A glutamate stands out from a helical surface made largely of alanines and leucines, within reach of both charged and nonpolar binder side chains. It marks the site on the target, a VOC domain-containing protein from Pseudomonadota, where a 94-residue minibinder is modelled to sit.

Target sequence: MAIDHVSVGVTNIRRSKAFYDAALAPLGLAPVYPVEVNGQLVGVGYGEPNKPSFWIQLPINGQPASMGNGVHIAFRATTREAVDAFYLAAIELGGIEDGRPGLRTEYHPDYYGAFVRDPDGNKIEACSHLHE

Starting binder sequence: GAKLIKVKFEKVLLTFIFEDEETGEEKERIFVLVNFNKSSLGLKLYEVSREDAEKIKKAYEKDKESALKVFKKLLKKEGVKKEELENVTLLKLD

In silico complex, binder last:
Amino acid sequence: MAIDHVSVGVTNIRRSKAFYDAALAPLGLAPVYPVEVNGQLVGVGYGEPNKPSFWIQLPINGQPASMGNGVHIAFRATTREAVDAFYLAAIELGGIEDGRPGLRTEYHPDYYGAFVRDPDGNKIEACSHLHE
Amino acid sequence: GAKLIKVKFEKVLLTFIFEDEETGEEKERIFVLVNFNKSSLGLKLYEVSREDAEKIKKAYEKDKESALKVFKKLLKKEGVKKEELENVTLLKLD
């Protein structure tokens, strides 16, 4: 509940939108808020209608996007199948594998997670805490 | 090029819909989410034609075992070896 939203910088908004549309759909997150400047797409908000919680954007200051070493964003999945689908869809749309879907029992007996890098190197994760 | 305009899922199918930027024509790529399990093929998106996707979807209306049988028949027709099919499961998206 503490985090209202998260934003990551991207270098090619169309490329990144395709990636996140595909990766986040299995998790129930949709592109619900396009951001345009002069008719050009510069950002996208993902989440529930009128309540975007995750954003991608071209940096507002016009400088190249960068990723932070050691930063990652974890999305909650309701099932292990959703984690699997997140991973597969992300890879299909240009992501890079950074942790295959599987149990992470060193965290929690039922923790099931997958890690990928988006086209700009931002690390993202989907995880499920539910017993299956 | 083409831009992704919609992602949808229906049980075990994942569909990407692209729009050609020059013509406005929509094209879809449809995948079955499948785990071959103990096979080196592993966890995959298996791309299928619209016709085969409809067969799988219709079979799923009965039950997932019927959908699995339809999918396995497709895999055999496409040359997937019998031993790869022994532990196949379809991944359902809610």
């Amino acid at each position: 509940m503490a985090i209202d939203h998260v934003s990551v910088g991207v270098t090619n908004i169309r490329r990144s939108k395709a990636f996140y549309d595909a990766a986040l759909a299995p998790l129930g997150l949709a592109p619900v808020y396009p951001v345009e400047v002069n008719g050009q797409l510069v950002g996208v908000g993902y989440g529930e209608p009128n309540k975007p919680s995750f954003w991608i954007q071209l940096p507002i200051n016009g400088q190249p996007a960068s990723m932070g070493n050691g930063v990652h964003i974890a999305f909650r999945a309701t099932t292990r199948e959703a984690v699997d689908a997140f991973y597969l869809a992300a890879i299909e749309l240009g992501g890079i594998e950074d942790g295959r879907p599987g149990l992470r029992t060193e965290y929690h007996p039922d923790y099931y997670g997958a890690f990928v890098r988006d086209p700009d190197g931002n690390k993202i994760e989907a995880c499920s805490h539910l017993h299956e | 090029g083409a831009k992704l305009i919609k992602v949808k899922f229906e049980k075990v199918l994942l569909t990407f819909i692209f729009e050609d930027e020059e013509t406005g024509e929509e094209k879809e790529r449809i995948f079955v989410l499948v785990n071959f399990n103990k096979s080196s093929l592993g966890l995959k998106l298996y791309e299928v034609s619209r016709e085969d996707a409809e067969k799988i979807k219709k079979a799923y209306e009965k039950d997932k075992e019927s959908a699995l049988k339809v999918f396995k028949k497709l895999l055999k027709k496409e040359g997937v070896k019998k031993e790869e099919l022994e532990n196949v499961t379809l991944l359902k998206l809610d």

All structures here are predicted, and every change in binding is a computed judgment of those structures, with nothing measured.

The starting binder lays its strands across the target's helices. That glutamate, target Glu92, forms a salt bridge with binder Arg29 and is flanked by binder Phe16, Phe31 and Leu45. The binder's first strand runs over target Ala18, Ala22, Ala25 and Pro26, and a second salt bridge joins binder Glu21 to target Arg14. Each step below makes one or two mutations in the template, meaning the best binder so far, which is at first the starting design.

Step 1 is F16M, and predicted recognition of the target is poorer than in the template. Phe16, on the binder's second strand, rests against target Ala22, Ala89, Glu92 and Leu93. The methionine variant cannot be placed reliably, which suggests that a flexible chain is a poor substitute for a flat, nonpolar ring here.

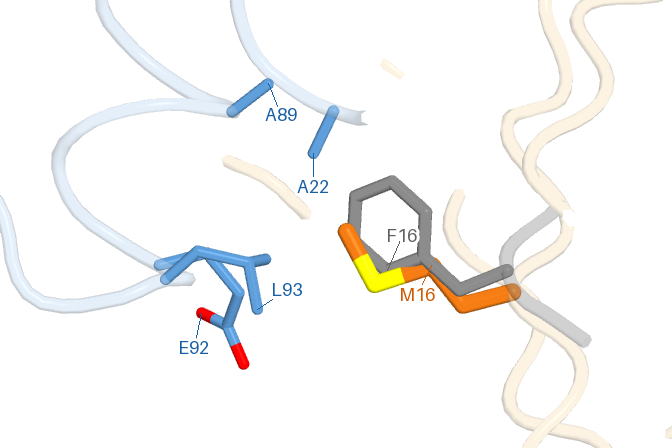
F16M beside target Ala22, Ala89, Glu92 and Leu93, with the old side chain in gray, the new one in orange and target residues in blue. In every panel, a dashed line is a polar contact in that particular model; the discussion ignores those that don't recur across predictions.

In step 2, the computed affinity conferred by L91M trails the template's by a wide margin. Leu91, on the binder's fifth strand, lies against target Glu81 and Asp84. With methionine, no dependable binding mode emerges, and the old contacts do not explain why so mild a change costs so much.

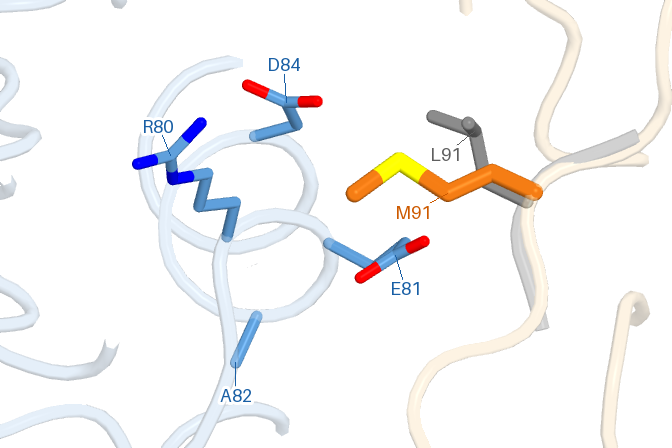
L91M overlaid on the template's pose, with target Arg80, Glu81, Ala82 and Asp84.

Step 3, F16Y+F31I, sharply reduces modelled target engagement and leaves the binder's position uncertain. Both phenylalanines touch target Glu92 in the template. Tyrosine brings a hydroxyl to a mostly nonpolar patch, while isoleucine removes a ring from the third strand; either could be responsible.

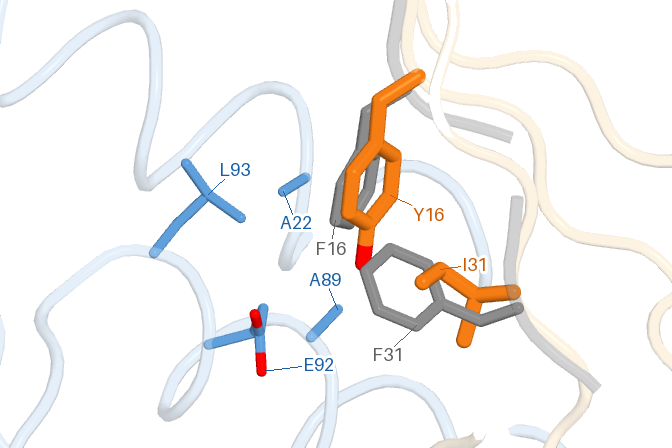
F16Y+F31I overlaid on the template's pose, with target Ala22, Ala89, Glu92 and Leu93.

The binder carrying F16R+L43N, step 4, is predicted to underperform the template badly. Leu43, on the binder's fourth strand, normally meets target Asp84, Leu88 and Pro101. The pair makes both this contact and that of binder Phe16 polar, plausibly sacrificing hydrophobic burial in two places, and no convincing complex results.

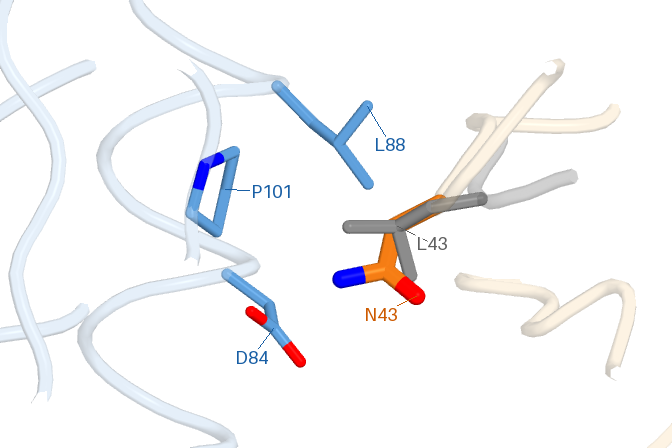
L43N overlaid on the template's pose, with target Asp84, Leu88 and Pro101.

In step 5, the L14Y form performs far worse than the template in the model. Leu14, on the binder's second strand, only grazes target Ala89, and the tyrosine variant has no settled placement. Light contact need not mean spare room: an aromatic ring may be too bulky here.

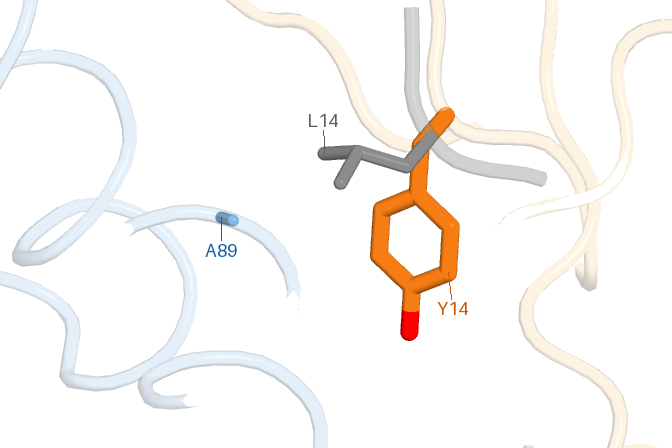
L14Y overlaid on the template's pose, with target Ala89.

Step 6 gives the K3L+L43N variant, whose predicted recognition of the target is poorer than the template's. Binder position 3, on the first strand, just brushes target Arg14 as either lysine or leucine. Binder Asn43 keeps the contact with target Leu88 but loses those with Asp84 and Pro101. That loss is the likelier cause, though the mutations are not tested separately.

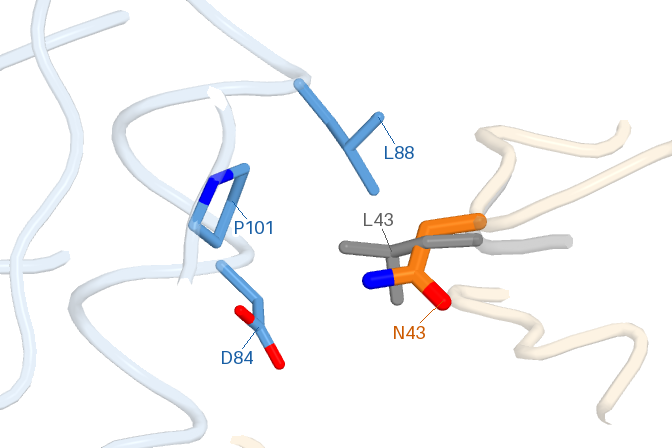
L43N with target Asp84, Leu88 and Pro101.

With F31K+Y46Q in step 7, expected affinity falls far below the template's, and the complex is poorly defined. Lysine might seem a natural partner for target Glu92, but it replaces the binder ring that lies against that residue. Binder Tyr46, on the fourth strand, has no consistent target contact, so any effect of losing it may act through the fold.

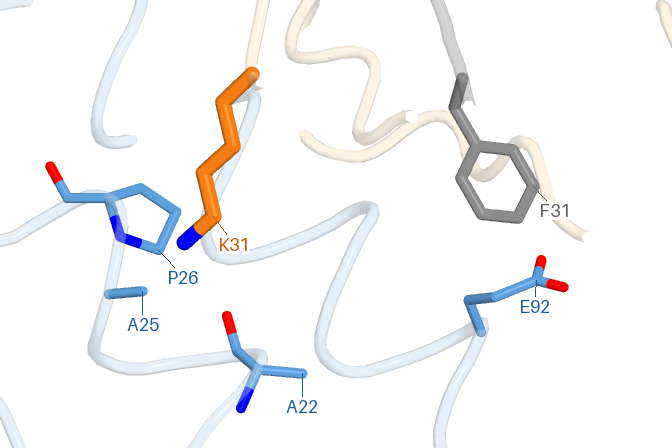
F31K overlaid on the template's pose, with target Ala22, Ala25, Pro26 and Glu92.

The effect of step 8, L43F+K92H, is a large drop in computed engagement. Phenylalanine keeps binder position 43 nonpolar but may fit poorly among target Asp84, Leu88 and Pro101. Lys92, in a binder loop, only skims target Glu81 beforehand. With no reliable structure for the variant, neither mutation can be singled out.

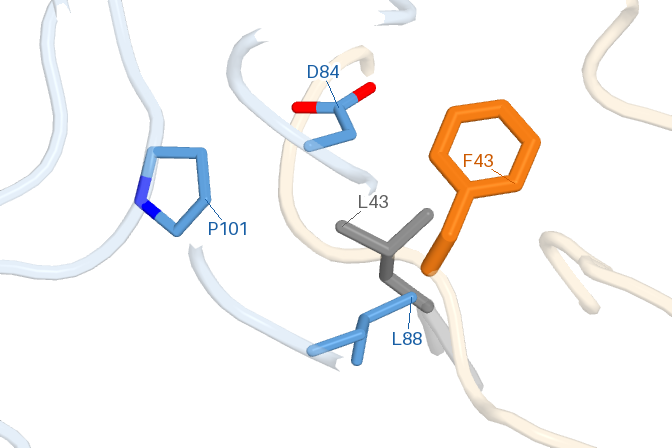
L43F overlaid on the template's pose, with target Asp84, Leu88 and Pro101.

Step 9 introduces F9I+L91F, and this binder underperforms the template in predicted binding. It also docks differently. Binder position 9, on the first strand, moves from target Ala25 and Pro26 to Ala22 and Leu93, while binder position 91 leaves target Glu81 and Asp84 for Ala30 and Pro31. Because the whole arrangement changes, the result says little about either side chain in the original site.

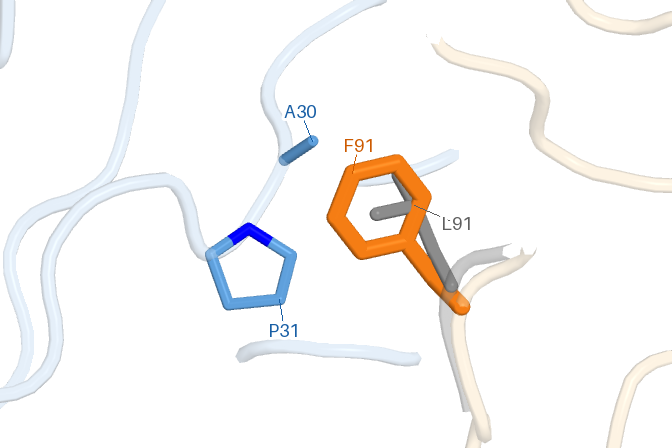
L91F with target Ala30 and Pro31, the template overlaid on the variant's pose.

Against the target, the L4I form of step 10 is predicted to fare far worse than the template. Leu4, on the binder's first strand, covers target Ala18, whereas the isoleucine variant finds no clear docking position. The two side chains differ only in where they branch, so shape probably matters more here than hydrophobicity alone.

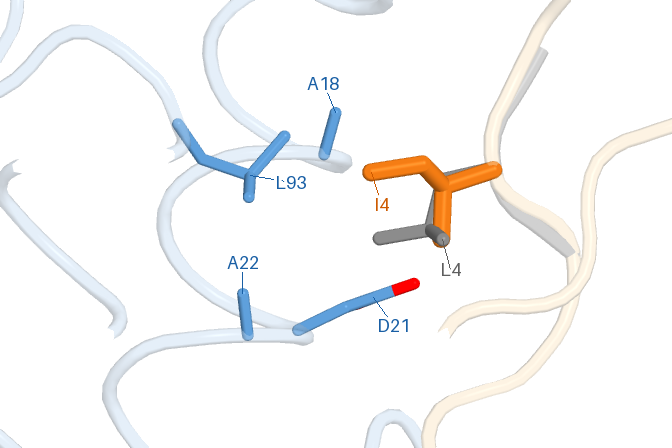
L4I overlaid on the template's pose, with target Ala18, Asp21, Ala22 and Leu93.

In the F9L variant, step 11, predicted recognition is greatly improved over the template. Binder Phe9 touches target Ala25 and Pro26; the leucine keeps only Ala25, and binder Leu91 also loses its contact with target Asp84. The contacts therefore do not explain the gain. One possibility is that leucine sits more comfortably than a large ring on this stretch of helix. F9L is carried forward as the new template.

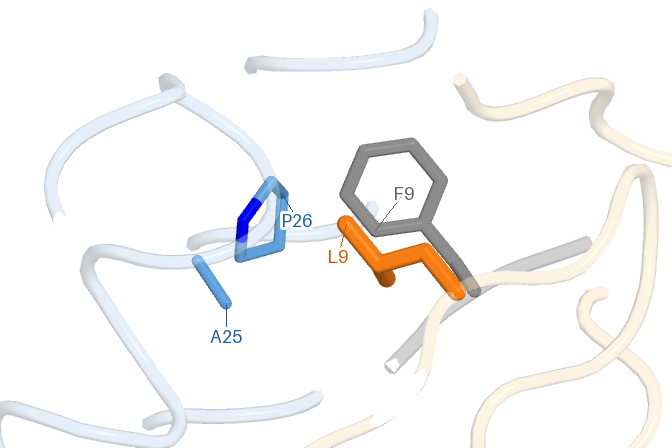
F9L with target Ala25 and Pro26.

Step 12 adds K92A+D94N, and the modelled affinity far exceeds that of the template. Locally, little changes in this terminal binder loop: Ala92 skims target Glu81 as the lysine does, and position 94 makes no lasting contact either way. Elsewhere, binder Leu9 now reaches target Pro26, and binder Ser40 settles against target Arg100 and Pro101. Removing two charged side chains may let the binder seat itself a little differently, but the credit belongs to the pair. Both mutations join F9L in the template.

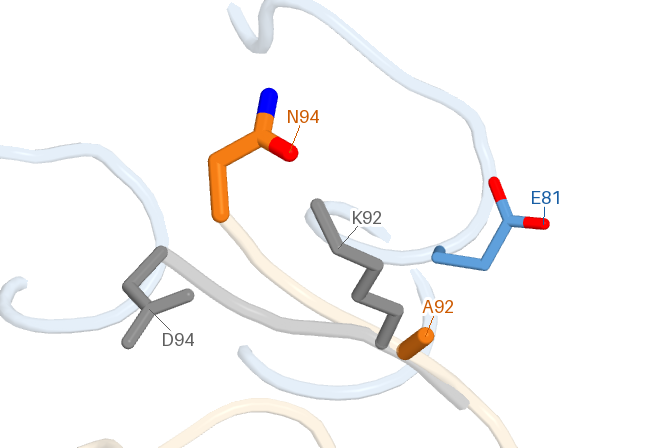
K92A+D94N with target Glu81.

Step 13, V7A+R29H, greatly lowers predicted engagement relative to this template. Val7, on the binder's first strand, lies over target Asp21, Ala22 and Ala25, and Arg29, on its third, pairs with target Glu92. Alanine offers less surface, and histidine is shorter than arginine and mostly neutral. The variant's placement is unreliable, so loss of packing or of the salt bridge remains an inference.

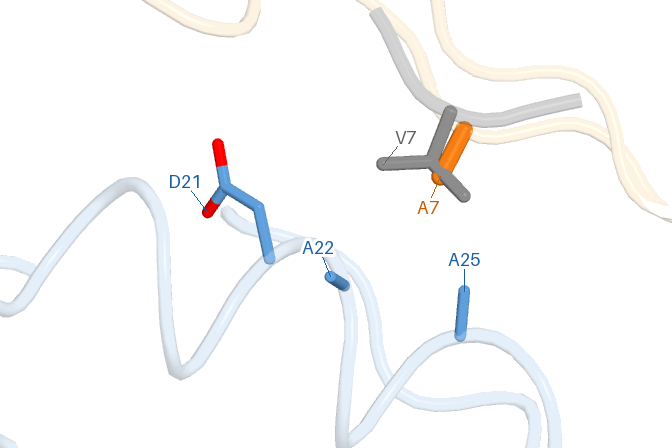
V7A with target Asp21, Ala22 and Ala25.

Carrying L14F+L45R in step 14, the binder is computed to fall far short of the template and has no well-defined position. Leu45, on its fourth strand, sits against target Leu88 and Glu92. Arginine could in principle pair with the glutamate, but would also put a charge beside the target leucine. A ring at binder position 14 is suspect too, given step 5.

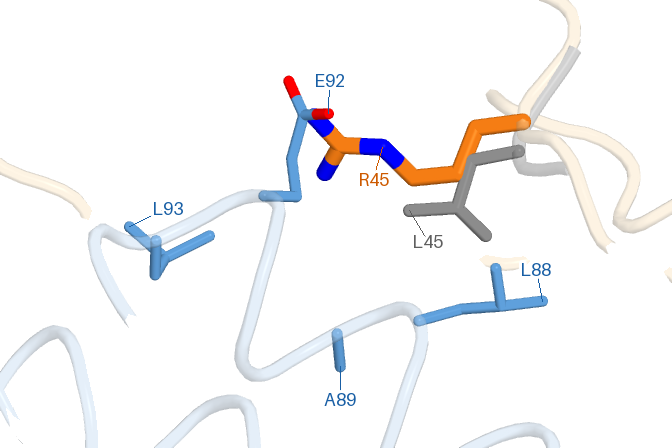
L45R overlaid on the template's pose, with target Leu88, Ala89, Glu92 and Leu93.

The L45W form, step 15, performs far worse than the template in the prediction. No trustworthy arrangement replaces the leucine's contacts with target Leu88 and Glu92. Since this mutation stands alone and stays largely nonpolar, it suggests that binder position 45 needs a close fit and cannot take a bulky indole.

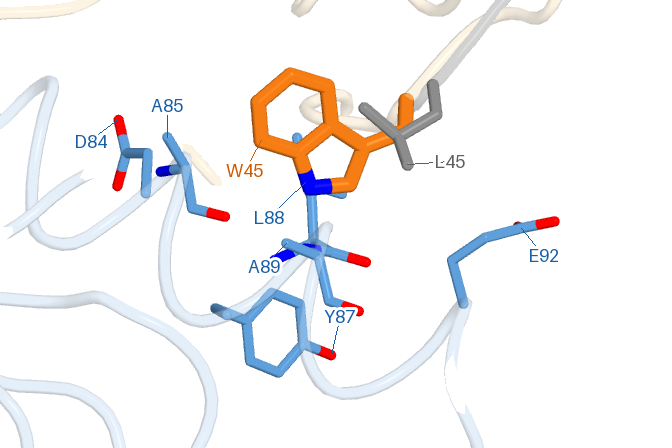
L45W overlaid on the template's pose, with target Asp84, Ala85, Tyr87, Leu88, Ala89 and Glu92.

In step 16, the affinity expected from L43E+L45P lags far behind the template's, and the docking is uncertain. Both binder leucines that meet target Leu88 are replaced. Glutamate would bring a negative charge near target Asp84, and proline, which lacks a backbone NH, may disrupt the fourth strand.

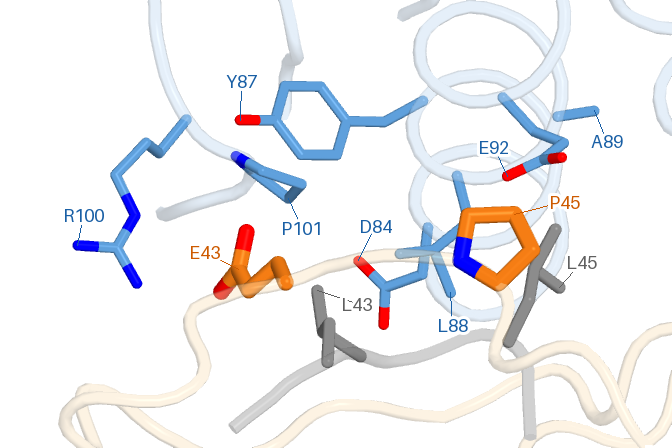
L43E+L45P with target Asp84, Tyr87, Leu88, Ala89, Glu92, Arg100 and Pro101.

Step 17 combines L9W+L45V, and modelled engagement is much reduced, with no credible complex. Tryptophan puts a large ring where binder Leu9 meets target Ala25 and Pro26, while valine shortens the reach toward target Leu88 and Glu92. Either size mismatch could account for the result.

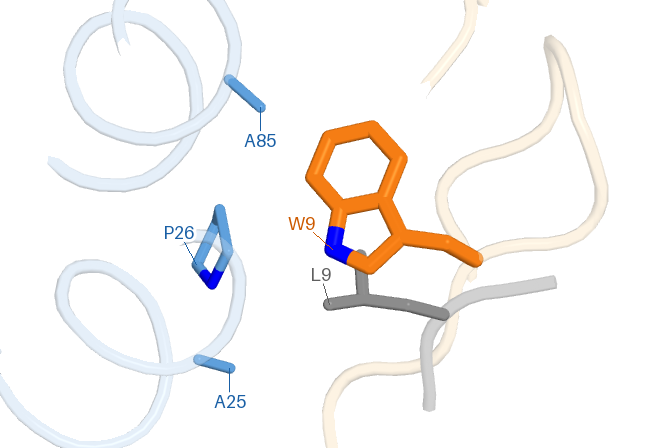
L9W with target Ala25, Pro26 and Ala85.

The binder bearing L43D, step 18, heavily underperforms the template in predicted binding and cannot be positioned with confidence. Here the change at binder position 43 is isolated. Aspartate gives up the nonpolar surface that meets target Leu88 and Pro101 and may be repelled by target Asp84. A need for leucine's shape and hydrophobicity would also fit the asparagine, phenylalanine and glutamate variants.

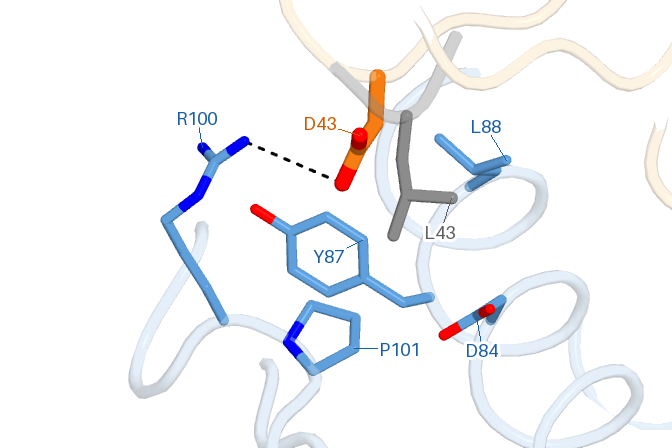
L43D with target Asp84, Tyr87, Leu88, Arg100 and Pro101.

In step 19, the S40F+K44V form is predicted to do far worse against the target than the template. Ser40, in a binder loop, lies against target Arg100 and Pro101, and Lys44, on the binder's fourth strand, lightly touches target Leu88. Phenylalanine may crowd the target's loop, but the variant yields no firm structure and the valine could contribute.

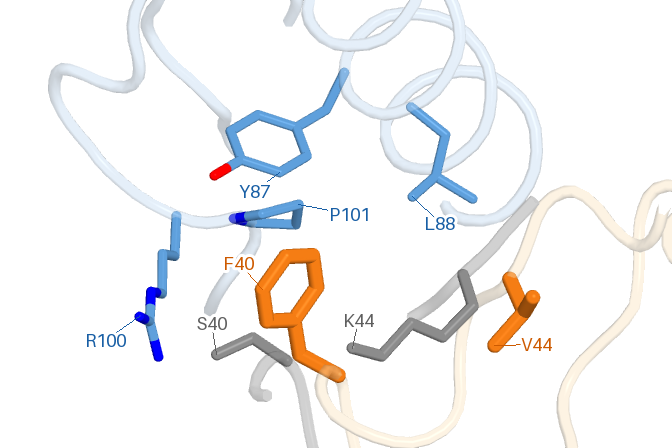
S40F+K44V with target Tyr87, Leu88, Arg100 and Pro101.

The best design overall is the template from step 12, F9L+K92A+D94N. Its predicted binding is far better than that of the starting design, and its interface is modelled with confidence.

Final binder sequence: GAKLIKVKLEKVLLTFIFEDEETGEEKERIFVLVNFNKSSLGLKLYEVSREDAEKIKKAYEKDKESALKVFKKLLKKEGVKKEELENVTLLALN

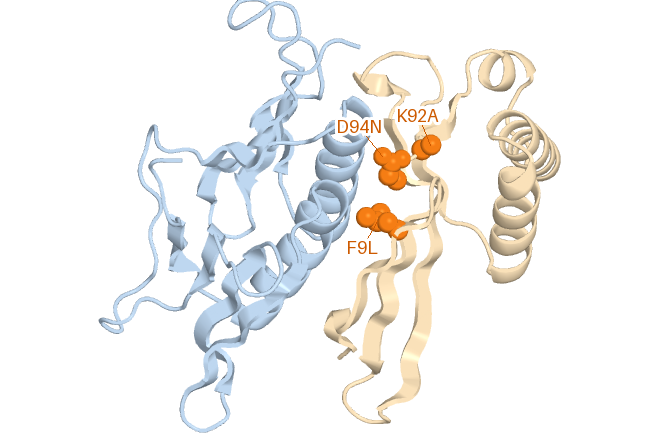
The whole final complex, with the target in pale blue, the binder in pale orange and the side chains of F9L+K92A+D94N as orange spheres.

For this target, the predictions favor a sheet of closely fitted nonpolar side chains over the alanine-rich helices. On the binder's first strand, that means Leu4 on target Ala18, Val7 on target Asp21, Ala22 and Ala25, and leucine in preference to phenylalanine at position 9, on target Ala25 and Pro26. Around target Glu92, they favor binder Phe16, Phe31 and Leu45 together with the Arg29 salt bridge. Binder Leu43 spans target Asp84, Leu88 and Pro101, with a small Ser40 against the target's loop, and binder Leu91 rests on target Glu81, followed by a tail with neutral Ala92 and Asn94.

Single mutations support the choices at binder positions 4, 9, 14, 16, 43, 45 and 91, whereas positions 7, 29, 31, 40, 92 and 94 are judged only in pairs. Binder Glu21, Leu33, Leu41 and Leu93 also contact the target but are never varied. The predictions argue against rings in place of binder Leu14 or Leu45, against polar or charged residues at the packing positions, and against assuming that a conservative swap is safe, since even isoleucine for binder Leu4 or methionine for binder Leu91 carries a large computed cost.